# Fitting a minibinder to a RelE/ParE family toxin

This site poses a problem of mixed chemistry: lysines and arginines, whose charged tips need water or polar partners, lie among hydrophobic side chains that prefer burial. It belongs to a type II toxin-antitoxin system RelE/ParE family toxin from Bacillota, and the design facing it is a 94-residue minibinder. Nothing here is measured; every structure and outcome is predicted.

Target sequence: MMDTFSVVFYETLSGDKPAKVFLNELSDKQRAKTIRDLKILELYGNRLREPQSKYLEEGIYELRTKQGSNISSILYFFFVGKCIVLTNGFVKKSMKTPKDAITLAVKYKKDYIERYR

Starting binder: MRRRRLSRRERRRLARILLRLVRAILRRRFGDRVRDRDIYAIDDDYDDDDDINVDVDDGDDVVIDFYFYIGGNLFIITFNPDGIIHVFRYRIRR

The two are predicted to dock like this:
Amino acid sequence: MMDTFSVVFYETLSGDKPAKVFLNELSDKQRAKTIRDLKILELYGNRLREPQSKYLEEGIYELRTKQGSNISSILYFFFVGKCIVLTNGFVKKSMKTPKDAITLAVKYKKDYIERYR
Amino acid sequence: MRRRRLSRRERRRLARILLRLVRAILRRRFGDRVRDRDIYAIDDDYDDDDDINVDVDDGDDVVIDFYFYIGGNLFIITFNPDGIIHVFRYRIRR
């Protein structure tokens, strides 16, 4: 019996998947490296630690992937049934996480939980 | 069993050997839909941050990854030091 997590994309009511849109907009190399890190997240789940994964607030975590001078970040939360839900992503040049991105992730988390109780 | 870190020269040599293998396999499986220039080693970006990502589990495992795009899909081929080859597919477009 596998004890791994399942990674899924949060989907808005209109059918958009913000984290998937983000991944598709990355450069080929940054996307490949970010997707490899998502596979690692799927295997390790809540055992993934800094610097790859950082807890932010309100159950939101950040997966960080560095490529050159850029950091691509995907925000996610854990849901029942060993499920990891990816909310949104962004590129940053520093270790600082934008507050607007966190606020958005929290909003998406609340919407997801309301819809999938 | 722990694995030692390879030097940059050793990693480049291994990656070159594995790239030839990957190209041979892909030519057999996909024909001319995959061109040699579309296959990249992720490990060509082996600065400090790549080592951190590779070392998540034990800190010593060496993994060499290749990626390529075909038909709106990203494929990642991972070579573990024990010889296990993993293939992962991600669809980019609808």

Each variant is made from the incumbent, the best design so far, and compared with it. All replacements are in the binder.

## The tyrosines and surrounding positions

Problem: Does replacing aspartate 57 with glutamate and tyrosine 69 with aspartate gain or lose affinity?

Solution: It loses predicted affinity. Binder Tyr69, on the first strand, rests against target Asp28 and hydrogen-bonds to that residue's backbone and to target Arg31, while loop residue Asp57 has no steady partner. The variant cannot be placed reliably. Losing the ring is a plausible cause, though the replacements are not separated.

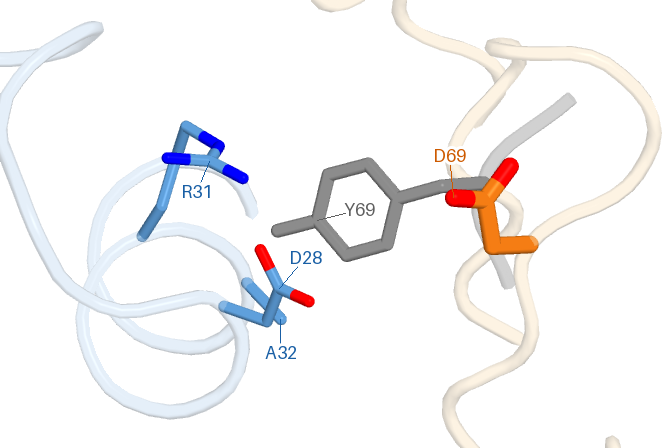
Tyrosine 69 to aspartate, with the old side chain gray, the new one orange, and target Asp28, Arg31 and Ala32 blue. Throughout, dashed lines are the polar contacts of just the one model drawn; the text follows the consensus of the predictions, so the two can differ.

Problem: How do aspartate 45 to threonine and tyrosine 90 to tryptophan change binding?

Solution: They erode predicted binding. In the incumbent, loop residue Asp45 hydrogen-bonds to target Gln67, and third-strand Tyr90 touches target Phe9 and Ile35 while hydrogen-bonding to Asn24. No dependable arrangement emerges for the variant, so either change could be responsible.

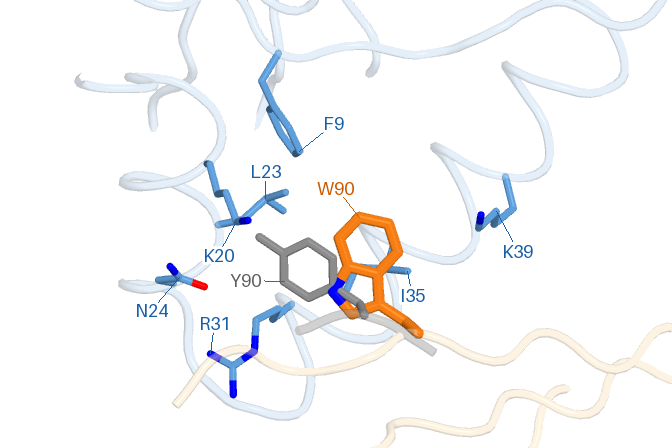
Tyrosine 90 to tryptophan, with target residues including Phe9, Asn24 and Ile35.

Problem: Do tyrosine 69 to aspartate and leucine 74 to aspartate leave binding unchanged?

Solution: No, modelled binding goes down. Besides Tyr69, the binder gives up second-strand Leu74, which covers target Ala32 and Ile35. The new geometry is uncertain, but carboxylates probably suit neither that nonpolar patch nor the acidic target Asp28.

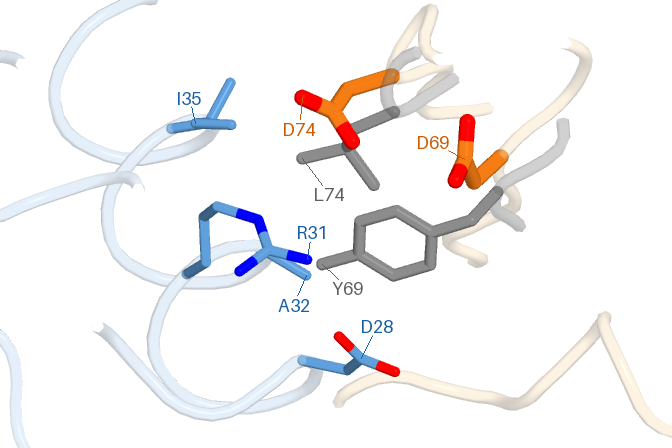
Leucine 74 and tyrosine 69 to aspartate, with target Asp28, Arg31, Ala32 and Ile35.

Problem: Does isoleucine 92 to valine undermine what the incumbent does well?

Solution: No, it is predicted to build on it, and becomes the incumbent. The smaller loop residue still leans on target Arg31 but loses its packing and backbone hydrogen bond with target Asn24. These contacts do not explain the gain.

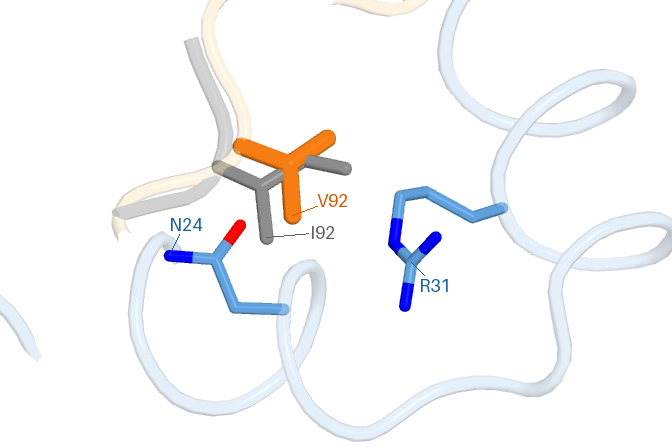
Isoleucine 92 to valine, with target Asn24 and Arg31.

## In and around the sheet

Problem: Does the aspartate 65 to serine variant gain or lose affinity?

Solution: It gains predicted affinity and is carried forward. This first-strand position gives up a salt bridge to target Arg36 but still touches it. The binder shifts, bringing its Tyr90 against target Leu23 and taking its Phe88 off target Ile35. A smaller side chain may allow a better overall seating.

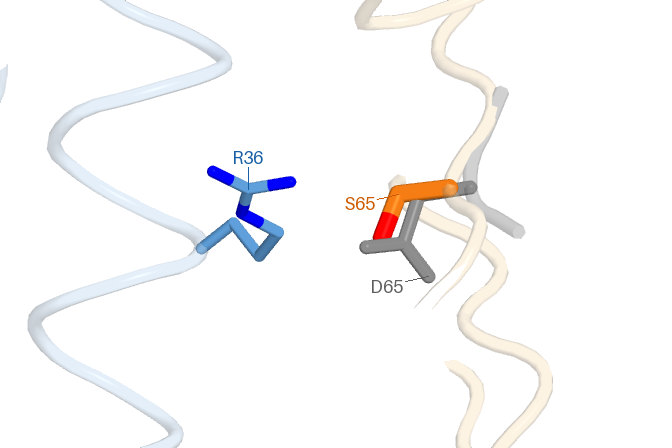
Aspartate 65 to serine, with target Arg36.

Problem: How does isoleucine 52 to tyrosine change binding?

Solution: It leaves computed binding about as is, and the incumbent stays. The loop isoleucine only grazes target Gln52, and tyrosine finds no lasting partner.

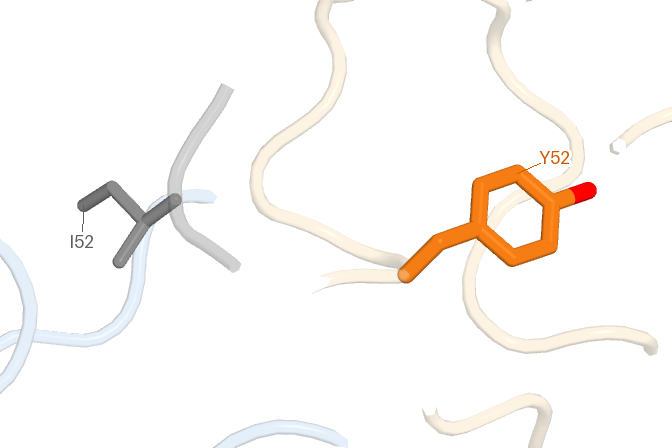
Isoleucine 52 to tyrosine, with the old binder overlaid on the new pose.

Problem: Do tyrosine 90 to leucine and arginine 93 to phenylalanine leave binding unchanged?

Solution: No, predicted binding falls sharply. Binder Tyr90 hydrogen-bonds to target Lys20 and Asn24 and nestles against Leu23, Arg31 and Ile35; leucine keeps only Ile35. Loop position 93 trades a faint touch on target Asn24 for packing against Arg31, and the shifted binder links its Asp45 to target Gln67 by a hydrogen bond. These additions apparently cannot make up for the tyrosine's ring and hydroxyl.

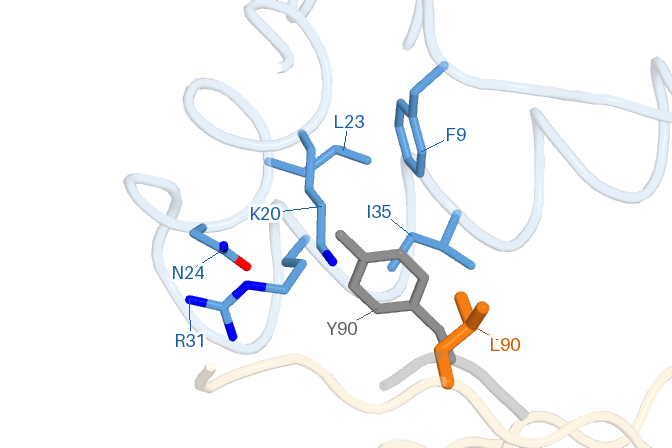
Tyrosine 90 to leucine, with target residues including Lys20, Asn24 and Ile35.

Problem: Do asparagine 80 to glycine and phenylalanine 88 to glutamine undermine the incumbent's strengths?

Solution: No, they are predicted to build on them, and both are kept. On the third strand, Gln88 preserves the packing against target Lys39 and adds a hydrogen bond to the target's Ile35 backbone, which phenylalanine cannot offer. Binder Leu74 also reaches target Arg31. Second-strand position 80 has no steady contact either way, so glutamine is the likelier, though unproven, contributor.

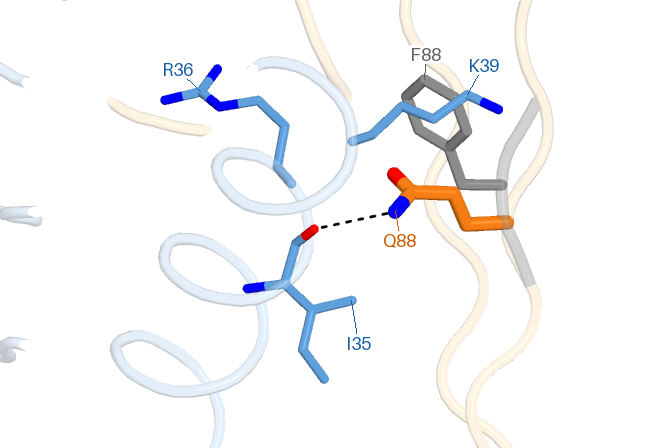
Phenylalanine 88 to glutamine, with target Ile35, Arg36 and Lys39.

Problem: Does the tyrosine 69 to glutamate variant gain or lose affinity?

Solution: It loses a great deal of predicted affinity, and no trustworthy complex emerges. This single replacement isolates the tyrosine that engages target Asp28 and Arg31. Like aspartate earlier, glutamate probably fails by removing the ring and bringing negative charge toward Asp28.

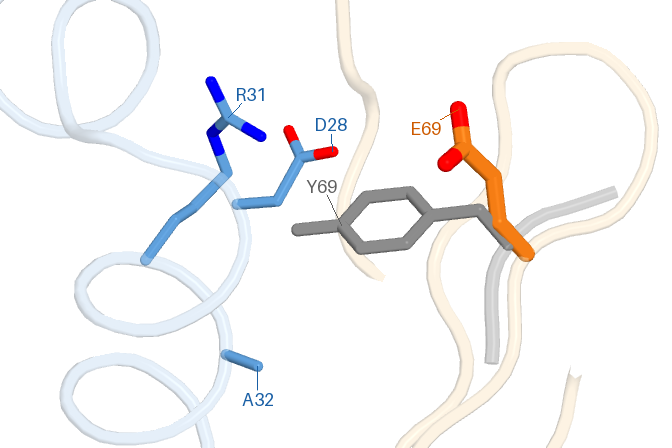
Tyrosine 69 to glutamate, with target Asp28, Arg31 and Ala32.

Problem: How do serine 65 to leucine and leucine 74 to isoleucine change binding?

Solution: They severely erode modelled binding. Binder Ser65 by now hydrogen-bonds to target Arg36, and binder Leu74 lies on target Arg31 and Ala32. The variant's placement is unresolved. Swapping a hydroxyl for bulk at 65 could be the cause, as could branching nearer the backbone at 74.

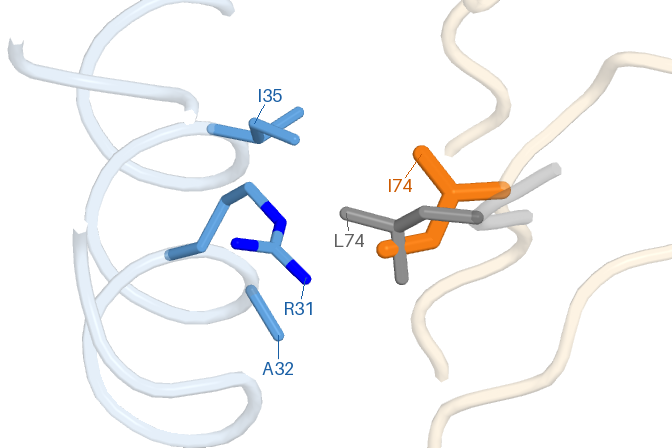
Leucine 74 to isoleucine, with target Arg31, Ala32 and Ile35.

Problem: Do tyrosine 67 to methionine and tyrosine 90 to histidine leave binding unchanged?

Solution: No, expected binding drops steeply. The binder's first-strand Tyr67 covers target Lys29 and Ala32, while its Tyr90 spans target Leu23, Arg31 and Ile35 and hydrogen-bonds to Asn24. The variant has no convincing fit. Flexible methionine and smaller histidine may be poor substitutes for those broad rings.

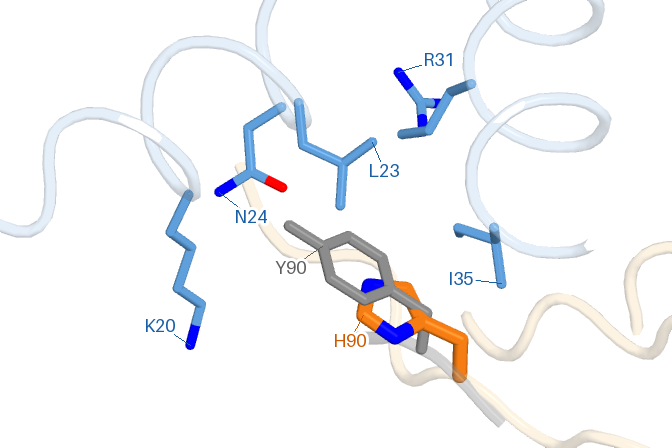
Tyrosine 90 to histidine, with target Lys20, Leu23, Asn24, Arg31 and Ile35.

Problem: Do threonine 78 to leucine and histidine 86 to lysine undermine the incumbent?

Solution: Yes, the prediction is much worse. Second-strand position 78 goes from brushing target Arg36 to packing against Arg36 and Lys39. Third-strand position 86, however, loses target Leu43 and puts a positive charge beside its remaining partner, Lys39. Binder Gln88 also loses its hydrogen bond to the target backbone. Repulsion may outweigh the added packing.

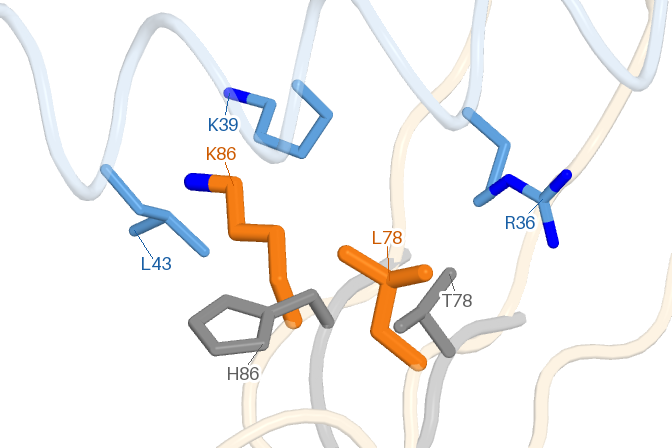
Histidine 86 to lysine and threonine 78 to leucine, with target Arg36, Lys39 and Leu43.

Problem: Does the arginine 91 to glutamate variant gain or lose affinity?

Solution: Neither; predicted affinity is about the same, and arginine stays. Both third-strand residues merely skim target Lys20 and Asn24, probably too loosely for charge reversal to matter.

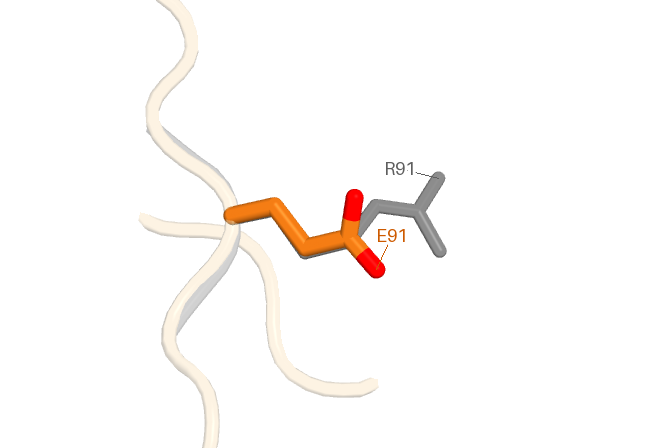
Arginine 91 to glutamate in close-up.

## The acidic loop and the strands beyond it

Problem: How do valine 56 to aspartate and aspartate 60 to phenylalanine change binding?

Solution: They boost predicted binding, and both join the incumbent. Loop position 56 exchanges packing against target Tyr44 for a salt bridge to target Arg47, while position 60 has no steady partner before or after. Binder Asp50 gains a salt bridge to target Lys33, and the backbones of binder Asp51 and Asn53 hydrogen-bond to target Gln52 and Arg49, respectively. The new charge pair at 56 may settle the loop, though neither replacement is tested alone.

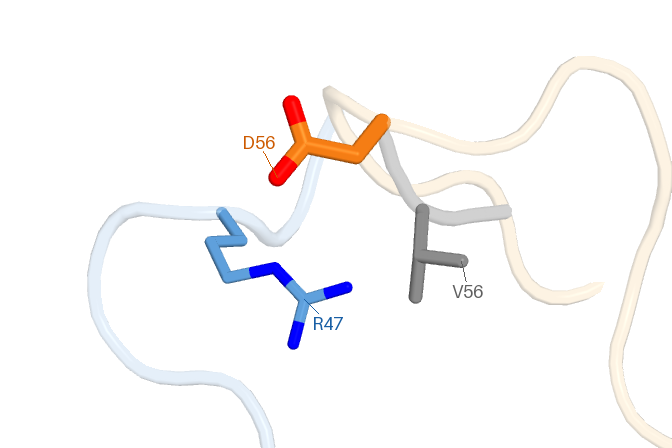
Valine 56 to aspartate, with target Arg47 and the old binder overlaid on the new pose.

Problem: Does aspartate 61 to glutamate leave binding unchanged?

Solution: Yes, computed binding is roughly unchanged, so aspartate stays. The longer loop residue touches target Tyr44 instead of hydrogen-bonding to it. Salt bridges from binder Asp49 and Asp50 to target Lys66 and Lys33 disappear, suggesting that they contribute little.

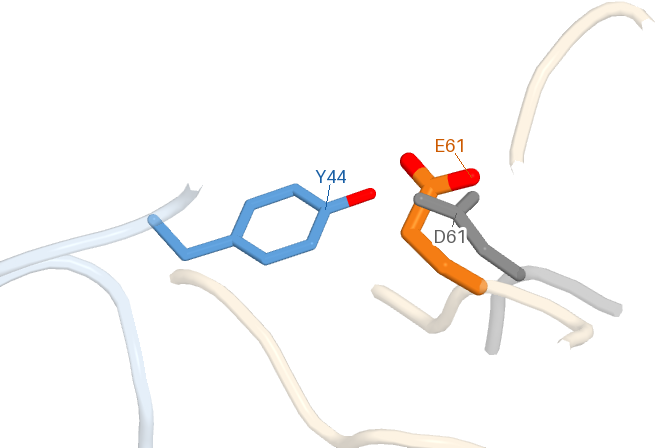
Aspartate 61 to glutamate, with target Tyr44.

Problem: Do aspartate 50 to histidine and tyrosine 67 to asparagine undermine the incumbent?

Solution: Yes, they weaken predicted binding. Loop position 50 loses its salt bridge to target Lys33, and position 67 keeps target Ala32 but releases Lys29. Binder Asp44 and Asp49 lose salt bridges too, and binder Tyr90 loses its hydrogen bond to target Lys20. New packing of binder Leu74 against target Ile35 seems insufficient to compensate.

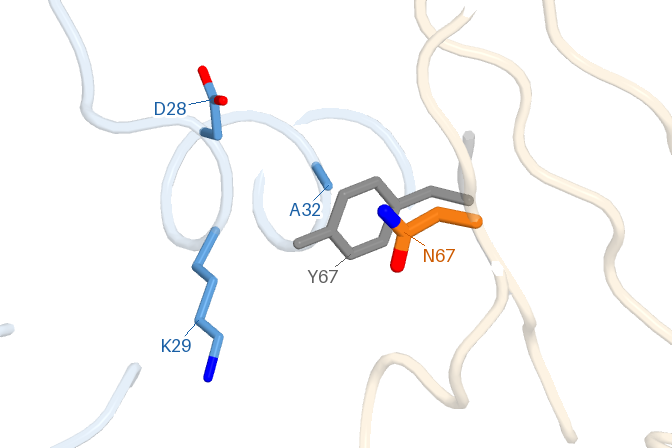
Tyrosine 67 to asparagine, with target Asp28, Lys29 and Ala32.

Problem: Does the isoleucine 84 to tyrosine variant gain or lose affinity?

Solution: Neither; modelled affinity holds about level, and the incumbent stays. This third-strand position goes from no stable contact to grazing target Met1. Binder Asp58 gains a salt bridge to target Arg47 and some packing appears elsewhere, while binder Asp61 loses its hydrogen bond to target Tyr44. The changes may cancel.

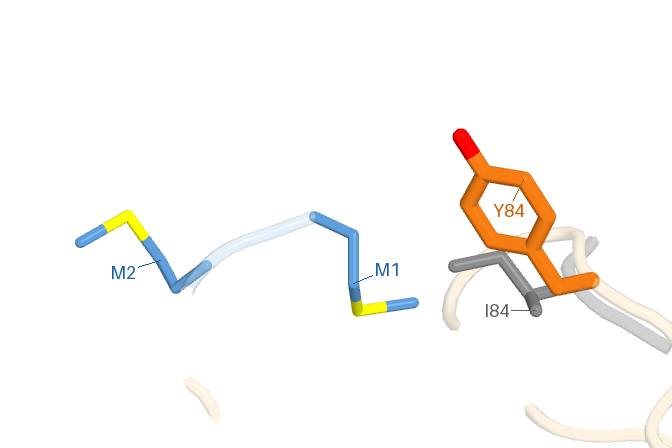
Isoleucine 84 to tyrosine, with target Met1 and Met2.

## The whole interface

The best design carries valine 56 to aspartate, aspartate 60 to phenylalanine, aspartate 65 to serine, asparagine 80 to glycine, phenylalanine 88 to glutamine and isoleucine 92 to valine. It is predicted to bind far better than the start, with a confidently modelled interface.

Final binder: MRRRRLSRRERRRLARILLRLVRAILRRRFGDRVRDRDIYAIDDDYDDDDDINVDDDDGFDVVISFYFYIGGNLFIITFGPDGIIHVQRYRVRR

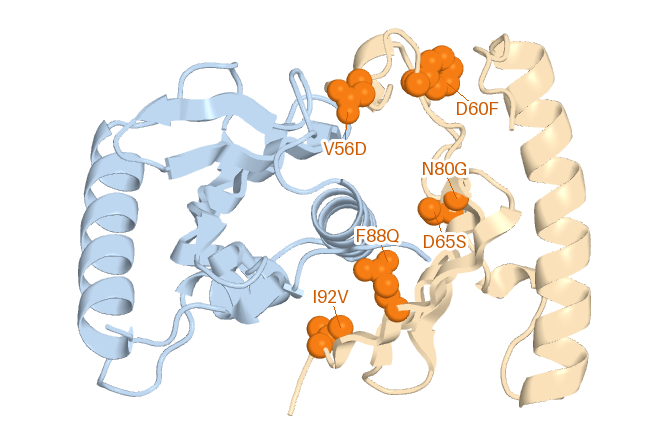
The final complex, with the target pale blue, the binder pale orange and side chains that differ from the start as orange spheres.

The predictions favor a binder sheet that lays tyrosines against the target's helices. The evidence is clearest for Tyr69, facing target Asp28 and Arg31. Tyr67 and Tyr90, along with the nonpolar Leu74, also appear worth keeping: every variant replacing them fares worse, though always with a second replacement present.

Around these, the predictions favor small residues at binder positions 65 and 92, serine beside target Arg36 and valine beside target Arg31. Paired replacements also support glutamine at 88, reaching the target's Ile35 backbone, and aspartate at 56, pairing with target Arg47.

They argue against acids at binder position 69 and, less certainly, against an acid at 74, a bulky residue at 65 or a positive charge at 86. Although this site is basic, negative charge seems best placed in the binder's long loop, with the sheet offering rings, nonpolar packing and neutral hydrogen-bonding groups.